The target is a 79-residue sequence from a cyanobacterial protein annotated as keto-hydroxyglutarate-aldolase/keto-deoxy-phosphogluconate aldolase, and it may represent just one domain. The site spans several strands and their adjoining loops, mixing hydrophobic side chains with acidic ones. The binder is a helical miniprotein of 67 residues. All structures and binding outcomes here are computed, not measured.

The target sequence: MSNVQVSICIDDAHLSQIEQIAQKLQSSGMKVTQTLANIGIINGSISSEQLNHIAQIEGVETVERQQTYQLNPPSSHIQ

The starting binder: SEEEEAIELLKRLLAEKKFSAEDVREIMAVFREMMPKTAEKVFEKFEKNGGEEVMEEFLEFIEKMAQ

Folding the sequences together gives this model.
């Protein structure tokens, strides 16, 4: 089992509490890598088994798995 | 339209940070297709709050995803 990269969207009513929500996500096993406080998104990684749990945390509107987008094919050094 | 204005602002900001306009359009299209709920949140905030802080956060987000 491995961690997945996720984006957590925070509803507007809880936006002022985004740092507290990030701490709750960390306590639930998420490695928070980025908090976008003006948009209301928390990015990070978590085990795929924990996705349903963090989706139920108060203030979390959605949980989306990030897709890796690369501007060039893998193993290419041309940009 | 408001979407067209958002795209034009993003192009200007990305030109200052070395993304081409074609890169931006590609990234926007892929982002909407791959993460539609997150993309909708970003563009709603752009409409409500106006430009630069939301776009700066979006650019940071895209740069991290592209790594």
């Amino acid at each position: 089992m491995s961690n997945v990269q996720v984006s957590i969207c925070i509803d507007d009513a809880h936006l002022s509490q985004i740092e507290q929500i990030a701490q709750k996500l960390q306590s639930s096993g998420m490695k928070v890598t980025q908090t976008l406080a003006n948009i209301g998104i928390i990015n990070g990684s978590i085990s795929s088994e924990q996705l349903n749990h963090i989706a139920q945390i108060e203030g979390v509107e959605t949980v989306e798995r990030q897709q890796t987008y690369q501007l060039n094919p893998p193993s290419s050094h041309i940009q | 339209s408001e979407e067209e204005e958002a795209i034009e602002l993003l192009k200007r900001l990305l030109a200052e940070k070395k993304f081409s306009a074609e890169d931006v359009r590609e990234i926007m299209a892929v982002f909407r297709e791959m993460m539609p709920k997150t993309a909708e949140k970003v563009f709603e905030k752009f409409e409500k709050n106006g430009g630069e802080e939301v776009m700066e956060e979006f650019l940071e987000f895209i740069e991290k995803m592209a790594q």

In the starting model, the binder's third helix lies across target Cys9, Asp12, Ile39, Ile41 and the stretch from Glu61 to Glu64. Its fourth helix meets target Gln34, Asn43 and the turn from Leu36 to Ile39. Each candidate is built on the baseline, the best design so far, and compared with it. Substitutions are always in the binder.

Does changing Phe19 to Leu make the binder less sticky in the model? No, it is predicted to be about equally sticky. Position 19 sits in a loop, and neither the aromatic ring nor the smaller leucine makes steady contact with the target, so there is little at the interface to gain or lose. The baseline keeps Phe19.

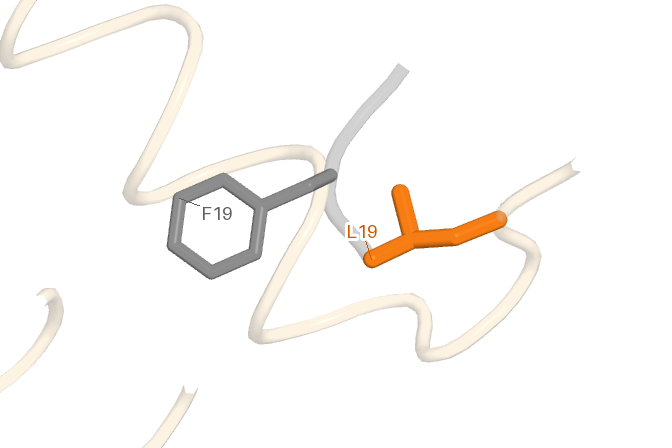
Phe19 to Leu, with the old binder laid onto the new pose and the old side chain gray, the new one orange and target residues blue, though none is close enough to be drawn here. Each close-up shows one of several predicted models, with close polar atoms joined by dashes; a bond that most other predictions lack is treated as absent in the text.

Does a candidate with Glu57 to Phe outperform the baseline? No, its predicted binding is far worse, and it finds no reliable placement on the target. Glu57, in the fourth helix, rests against target Leu36, Asn38 and Ile39. It hydrogen-bonds to the backbone of the latter two and to the Asn38 side chain. A carboxylate suits a turn with exposed backbone NH groups, and a phenyl ring offers them no comparable partner, which probably explains the loss. Glu57 stays.

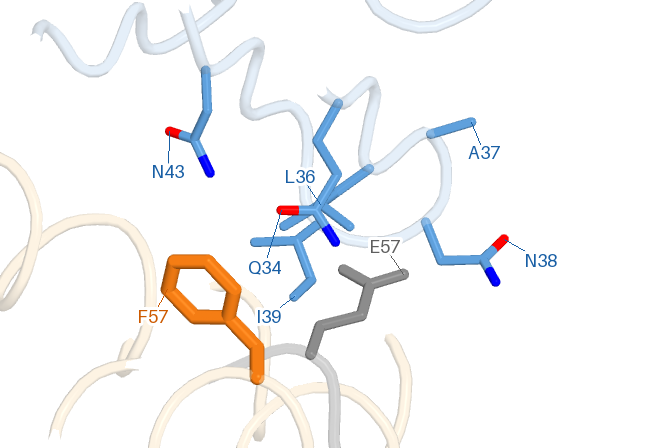
Glu57 to Phe, with target Gln34, Leu36, Ala37, Asn38, Ile39 and Asn43.

Is Glu57 to Arg enhancing, neutral or detrimental for predicted affinity? Strongly detrimental. Again the model cannot settle on a bound arrangement. Arginine is polar, but its side chain donates hydrogen bonds, whereas the target turn appears to need an acceptor like the glutamate it replaces. The substitution is dropped.

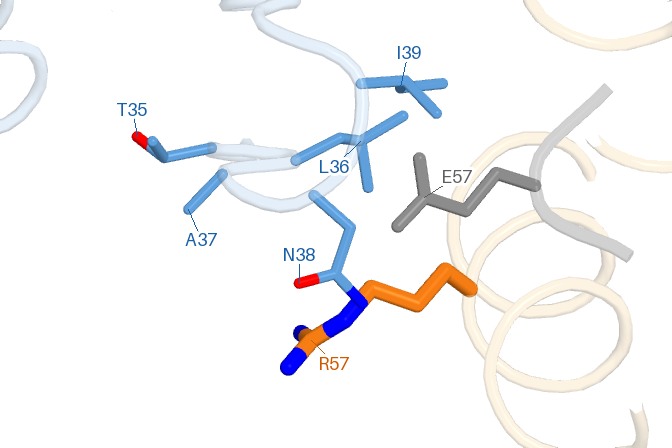
Glu57 to Arg, beside the target stretch from Thr35 to Ile39.

Is a candidate with Glu60 to Asp expected to keep, gain or lose binding? It is likely to keep it. Both acids only graze target Gln34 from the fourth helix, so shortening the side chain changes little. Elsewhere, binder Glu44 comes close to the like-charged target Asp12, at no evident net cost. The baseline is unchanged.

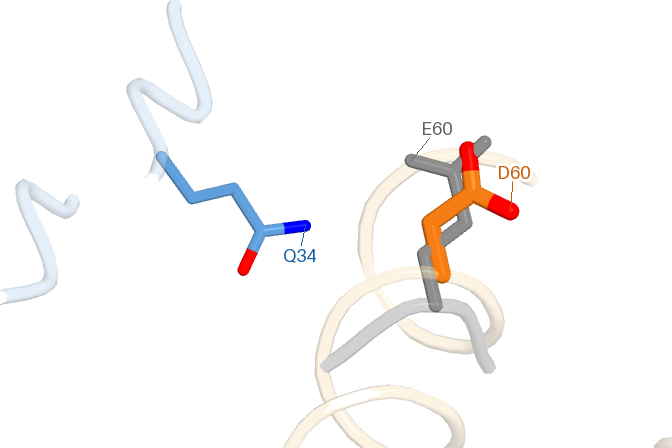
Glu60 to Asp, next to target Gln34.

Do Pro36 to Lys, Glu60 to Asp and Phe61 to Glu together make the binder less sticky? Yes, much less in the prediction, which yields no dependable complex. In the baseline, Pro36 brushes target Glu64 from the start of the third helix, while Phe61 in the fourth lies against target Leu36 and Asn43. Asp60 is harmless alone, so suspicion falls on the other two. Putting a charge against a leucine could be costly, as could losing the rigid proline, but this candidate cannot separate them. None is kept.

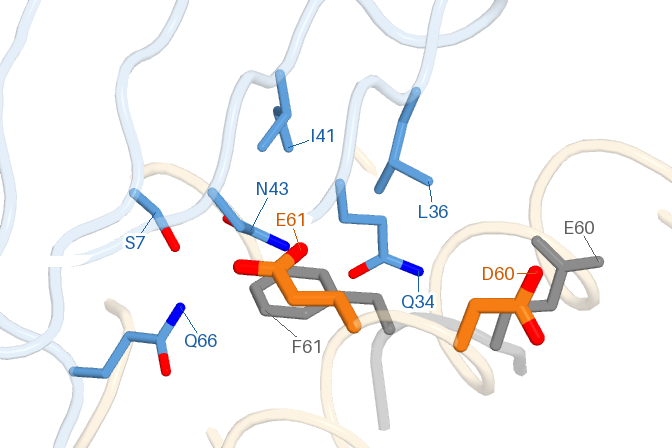
Phe61 to Glu and Glu60 to Asp, with the variant laid onto the earlier design's pose near target Gln34, Leu36, Ile41 and Asn43.

Does Lys37 to Arg beat the baseline? Yes, it is predicted to bind better. Like the lysine, the arginine lies against target Thr62 and Glu64 and takes part in a backbone hydrogen bond with Glu64. Nearby, binder Thr38 gains a hydrogen bond to target Gln66. However, binder Lys41 loses touch with target Cys9, binder Val54 leaves target Ile39, and binder Glu44 approaches target Asp12. Arginine's broad, charged end may suit this acidic strand, though the contacts do not clearly account for the gain. Arg37 joins the baseline.

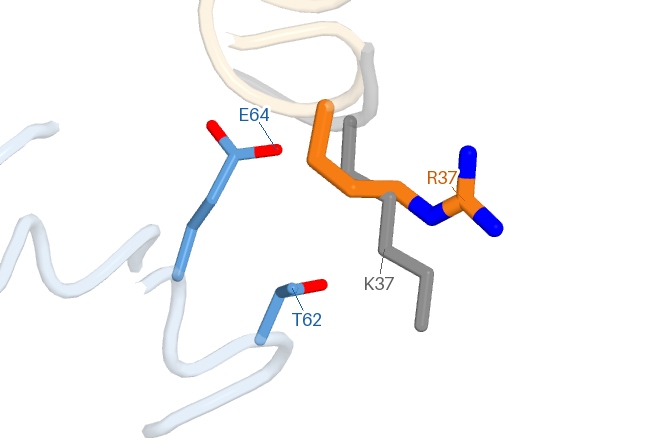
Lys37 to Arg, against target Thr62 and Glu64.

How does Pro36 to Ser rate for computed affinity: enhancing, neutral or detrimental? Detrimental, by a wide margin. Proline hardly reaches target Glu64, whereas serine hydrogen-bonds to it through both backbone and side chain. Binder Arg37 also gains a salt bridge to target Glu61 and binder Glu3 meets target Tyr69, although binder Thr38 loses its bond to target Gln66. The contacts would suggest an improvement, so the cause may lie in the backbone, where proline could hold the start of the helix in shape. Pro36 stays.

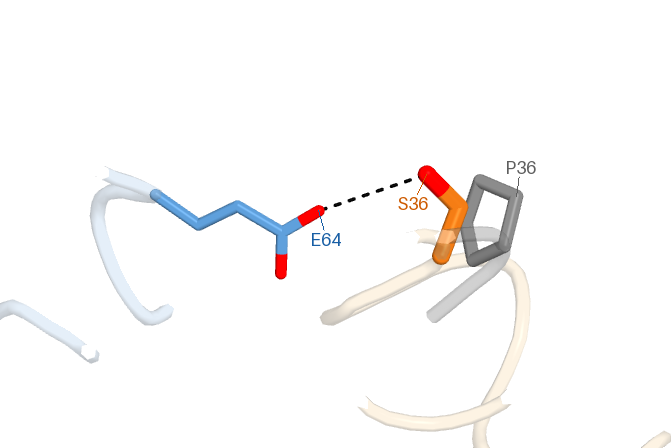
Pro36 to Ser, beside target Glu64.

With Glu57 to Asp, should the binder keep, gain or lose binding? It is likely to lose a great deal. Aspartate preserves the charge, the packing and the hydrogen bonds to target Asn38 and Ile39, but misses the backbone of target Ala37, which glutamate reaches in this baseline. Binder Glu53 and Val54 move against the turn, while binder Lys41 regains target Cys9 but loses its bond to the target Ile10 backbone and its salt bridge to Asp12. The shorter acid may force the binder to shift in order to reach the turn. The baseline keeps glutamate.

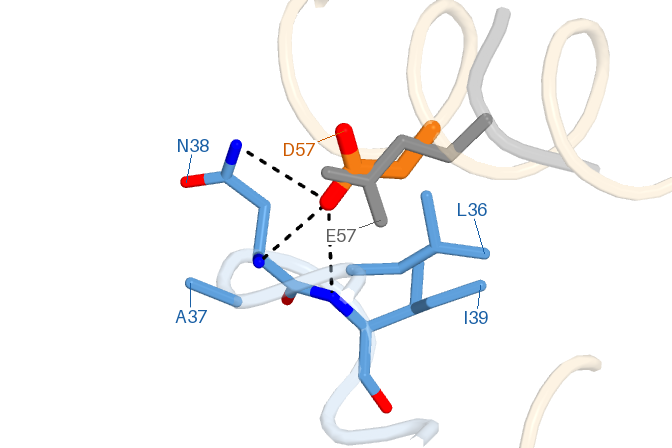
Glu57 to Asp, at the target turn of Leu36, Ala37, Asn38 and Ile39.

Does Glu57 to Lys reduce the modelled stickiness? Yes, drastically, and no credible docked structure emerges. Lysine has the length, but its ammonium group cannot accept the hydrogen bonds that glutamate takes from the target turn. Together, the substitutions here suggest that both an acceptor and the right reach are needed. Glu57 remains.

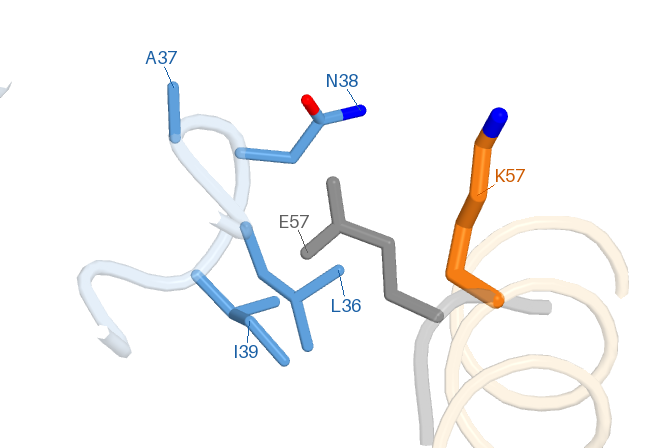
Glu57 to Lys, with target Leu36, Ala37, Asn38 and Ile39.

Is the Lys64 to Arg candidate a better binder than the baseline? No, the two are predicted to be on par. Near the end of the fourth helix, either side chain hydrogen-bonds to the backbone of target Thr33 and leans on Gln34. One long, positive donor seems to serve as well as the other, and the baseline stands.

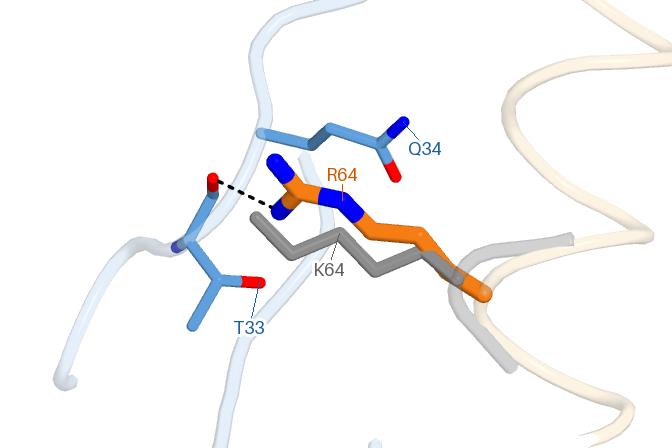
Lys64 to Arg, near target Thr33 and Gln34.

Taken together, are Thr38 to Ala, Phe61 to Met and Lys64 to Ser enhancing, neutral or detrimental? Enhancing, according to the prediction. In the third helix, Ala38 gives up threonine's packing on target Ile41 and its side-chain hydrogen bonds to target Glu64 and Gln66, keeping only the backbone bond to Glu64. Met61 stays on target Leu36 but trades Asn43 for Ile41. Ser64 hydrogen-bonds to target Gln34, replacing lysine's packing there and its bond to Thr33.

Flexible methionine may fit the hydrophobic patch that threonine vacates, and alanine favors a helix, but no substitution can be credited individually. All three enter the baseline.

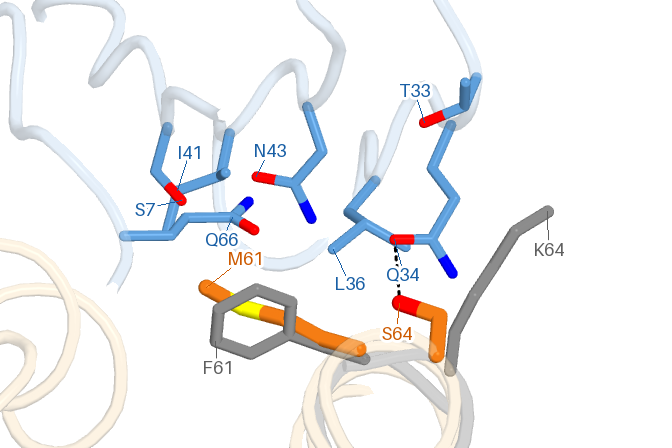
Phe61 to Met and Lys64 to Ser, among target residues including Thr33, Gln34, Leu36, Ile41 and Asn43.

What is expected of Glu47 to Leu: binding kept, gained or lost? Most likely kept. Although position 47 belongs to the third helix, neither residue has a lasting contact with the target, so the added hydrophobic surface has no partner there. It is not adopted.

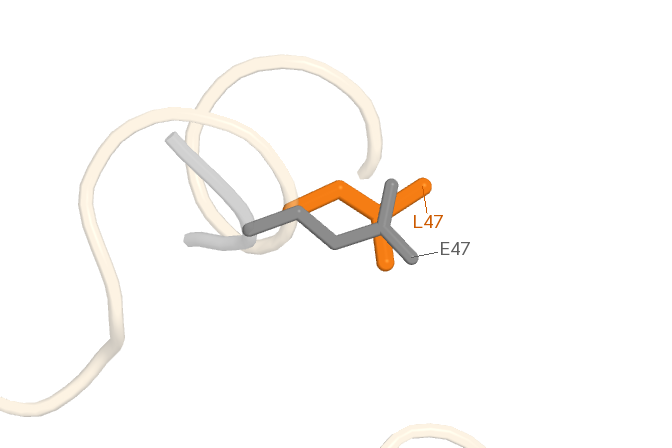
Glu47 to Leu, with no target residue close enough to be drawn.

On the present baseline, does Pro36 to Ser make the binder less sticky? Yes, it is predicted to be far less sticky. Proline now rests against target Glu64, and serine only skims it, while binder Arg37 and Lys41 pick up contact with target Cys9. Serine thus fares badly with or without hydrogen bonds to Glu64, which supports the inference that proline's shape matters. Pro36 is retained.

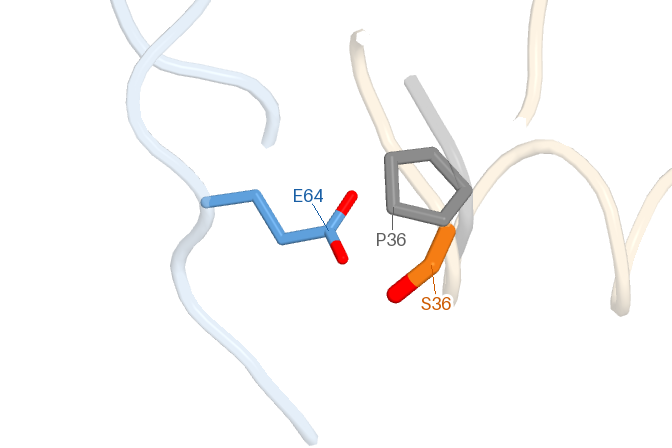
Pro36 to Ser on this baseline, with target Glu64.

Does Val42 to Ala outperform the baseline? No, it underperforms in the prediction. Both residues touch target Ile39 from the third helix, but alanine has less surface with which to cover that branched side chain, and the fit is probably looser. A new contact between binder Ala66 and target Leu71 does not make up the difference. Val42 stays.

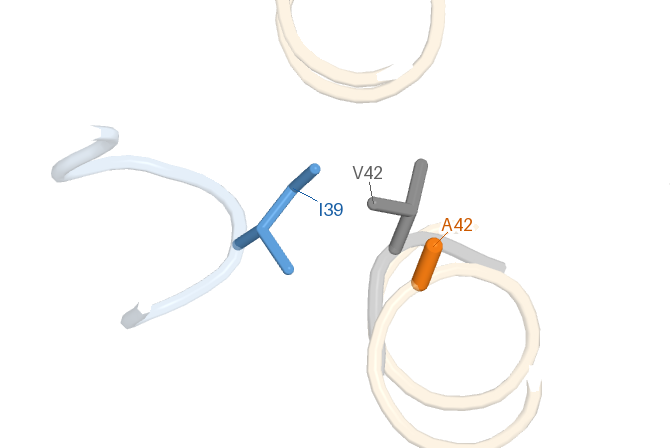
Val42 to Ala, against target Ile39.

Is the combination of Met35 to Ala, Glu57 to Asp and Glu60 to Lys enhancing, neutral or detrimental? Its computed effect is detrimental. Met35, in the loop before the third helix, has only a glancing contact with target Glu64, and alanine grazes both that residue and target Ser7. Asp57 loses the hydrogen bond to the target Ile39 backbone. Lys60 keeps the backbone bond that Glu60 now makes with target Gln34 and adds packing on target Leu36.

Elsewhere, binder Met34 pairs its backbone with target Gln67 and binder Val54 meets target Ile39, while binder Ser64 lets go of target Gln34. Asp57 is a plausible culprit given its earlier result, but the effects are entangled. The set is discarded.

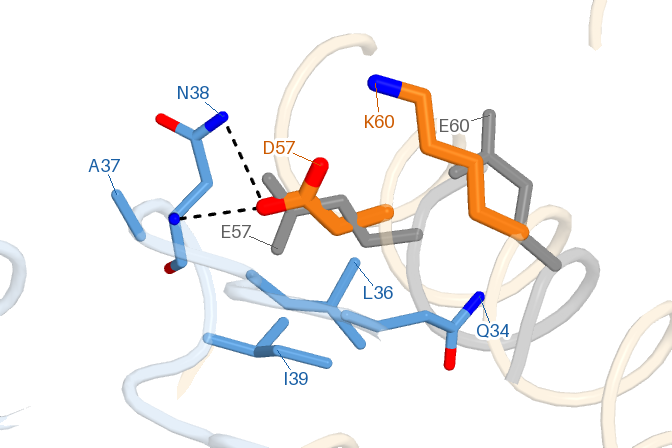
Glu57 to Asp and Glu60 to Lys, with target Gln34 and the turn from Leu36 to Ile39.

Is Glu60 to Lys alone expected to keep, gain or lose binding? It is likely to gain. The backbone hydrogen bond with target Gln34 persists, and the visible changes lie elsewhere: binder Glu4 and Ala66 settle against target Leu71, binder Met65 meets target Tyr69, and binder Ser64 loses its bond to Gln34. Since aspartate made no difference here, the charge reversal may be what helps against an acidic target, although no new salt bridge confirms this. Lys60 joins the baseline.

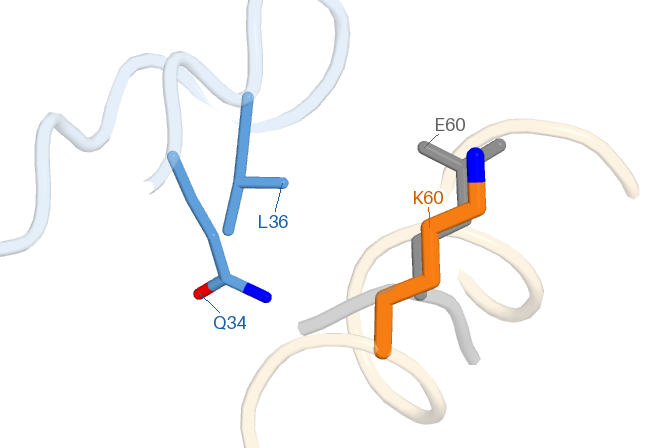
Glu60 to Lys, near target Gln34 and Leu36.

Does Met35 to Ala by itself lower the modelled stickiness? Yes, sharply. Neither side chain does more than brush target Glu64, yet binder Ile7 and Phe31 come away from target Tyr69, and binder Glu4 from target Leu71. Binder Met34 gains a backbone pairing with target Gln67 and binder Lys41 touches target Ile41, without rescuing the result. Methionine may brace the part of the binder that receives the target's tail, and losing it may also have hurt the earlier combination. Met35 stays.

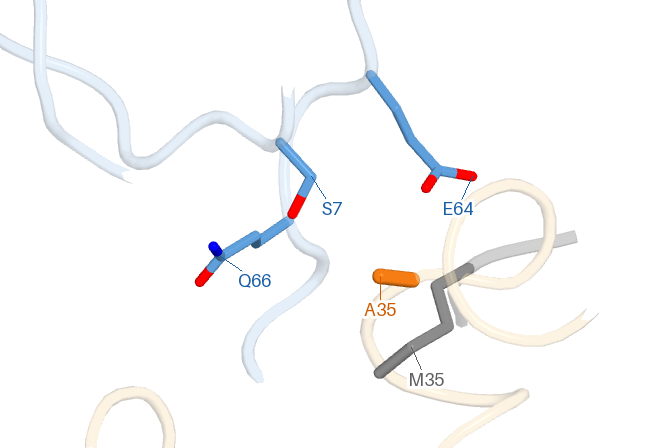
Met35 to Ala, with target Ser7, Glu64 and Gln66.

The best design overall therefore carries Lys37 to Arg, Thr38 to Ala, Glu60 to Lys, Phe61 to Met and Lys64 to Ser. It is predicted to bind far better than the starting binder, with a confidently modelled interface.

Its sequence: SEEEEAIELLKRLLAEKKFSAEDVREIMAVFREMMPRAAEKVFEKFEKNGGEEVMEEFLKMIESMAQ

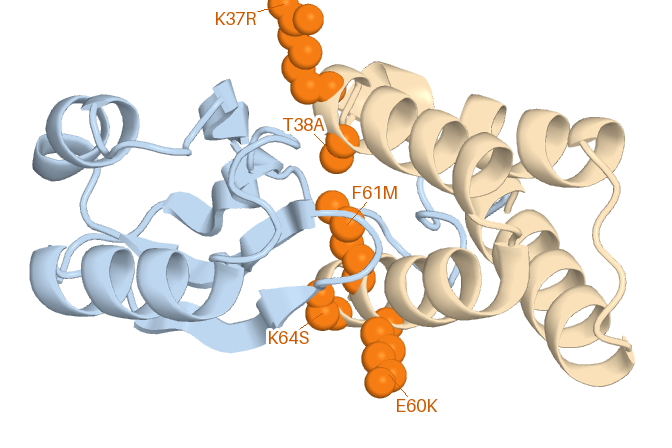
The whole final complex, with the target pale blue, the binder pale orange and the side chains that differ from the start as orange spheres.

For this target, the predictions favor a glutamate at binder position 57, hydrogen-bonding to the target turn from Ala37 to Ile39. Around it they favor hydrophobic cover, with binder Val42 on target Ile39 and binder Met61 on target Leu36 and Ile41, the methionine tested only alongside Ala38 and Ser64. Positive side chains suit the acidic face: binder Lys41 and Lys45 pair with target Asp12, Lys41 also with Glu61, and binder Arg37 lies along target Thr62 and Glu64. Lysine is also preferred to glutamate at binder position 60. At the target's tail, Tyr69 nestles against largely nonpolar binder residues, including Ile7, Phe31, Met34 and Met65.

The predictions argue against a shorter, aromatic or positive residue at binder position 57, and against trimming Val42. They also favor leaving binder Met35 and Pro36 in place, since both seem to matter much more than their light contact with the target would suggest.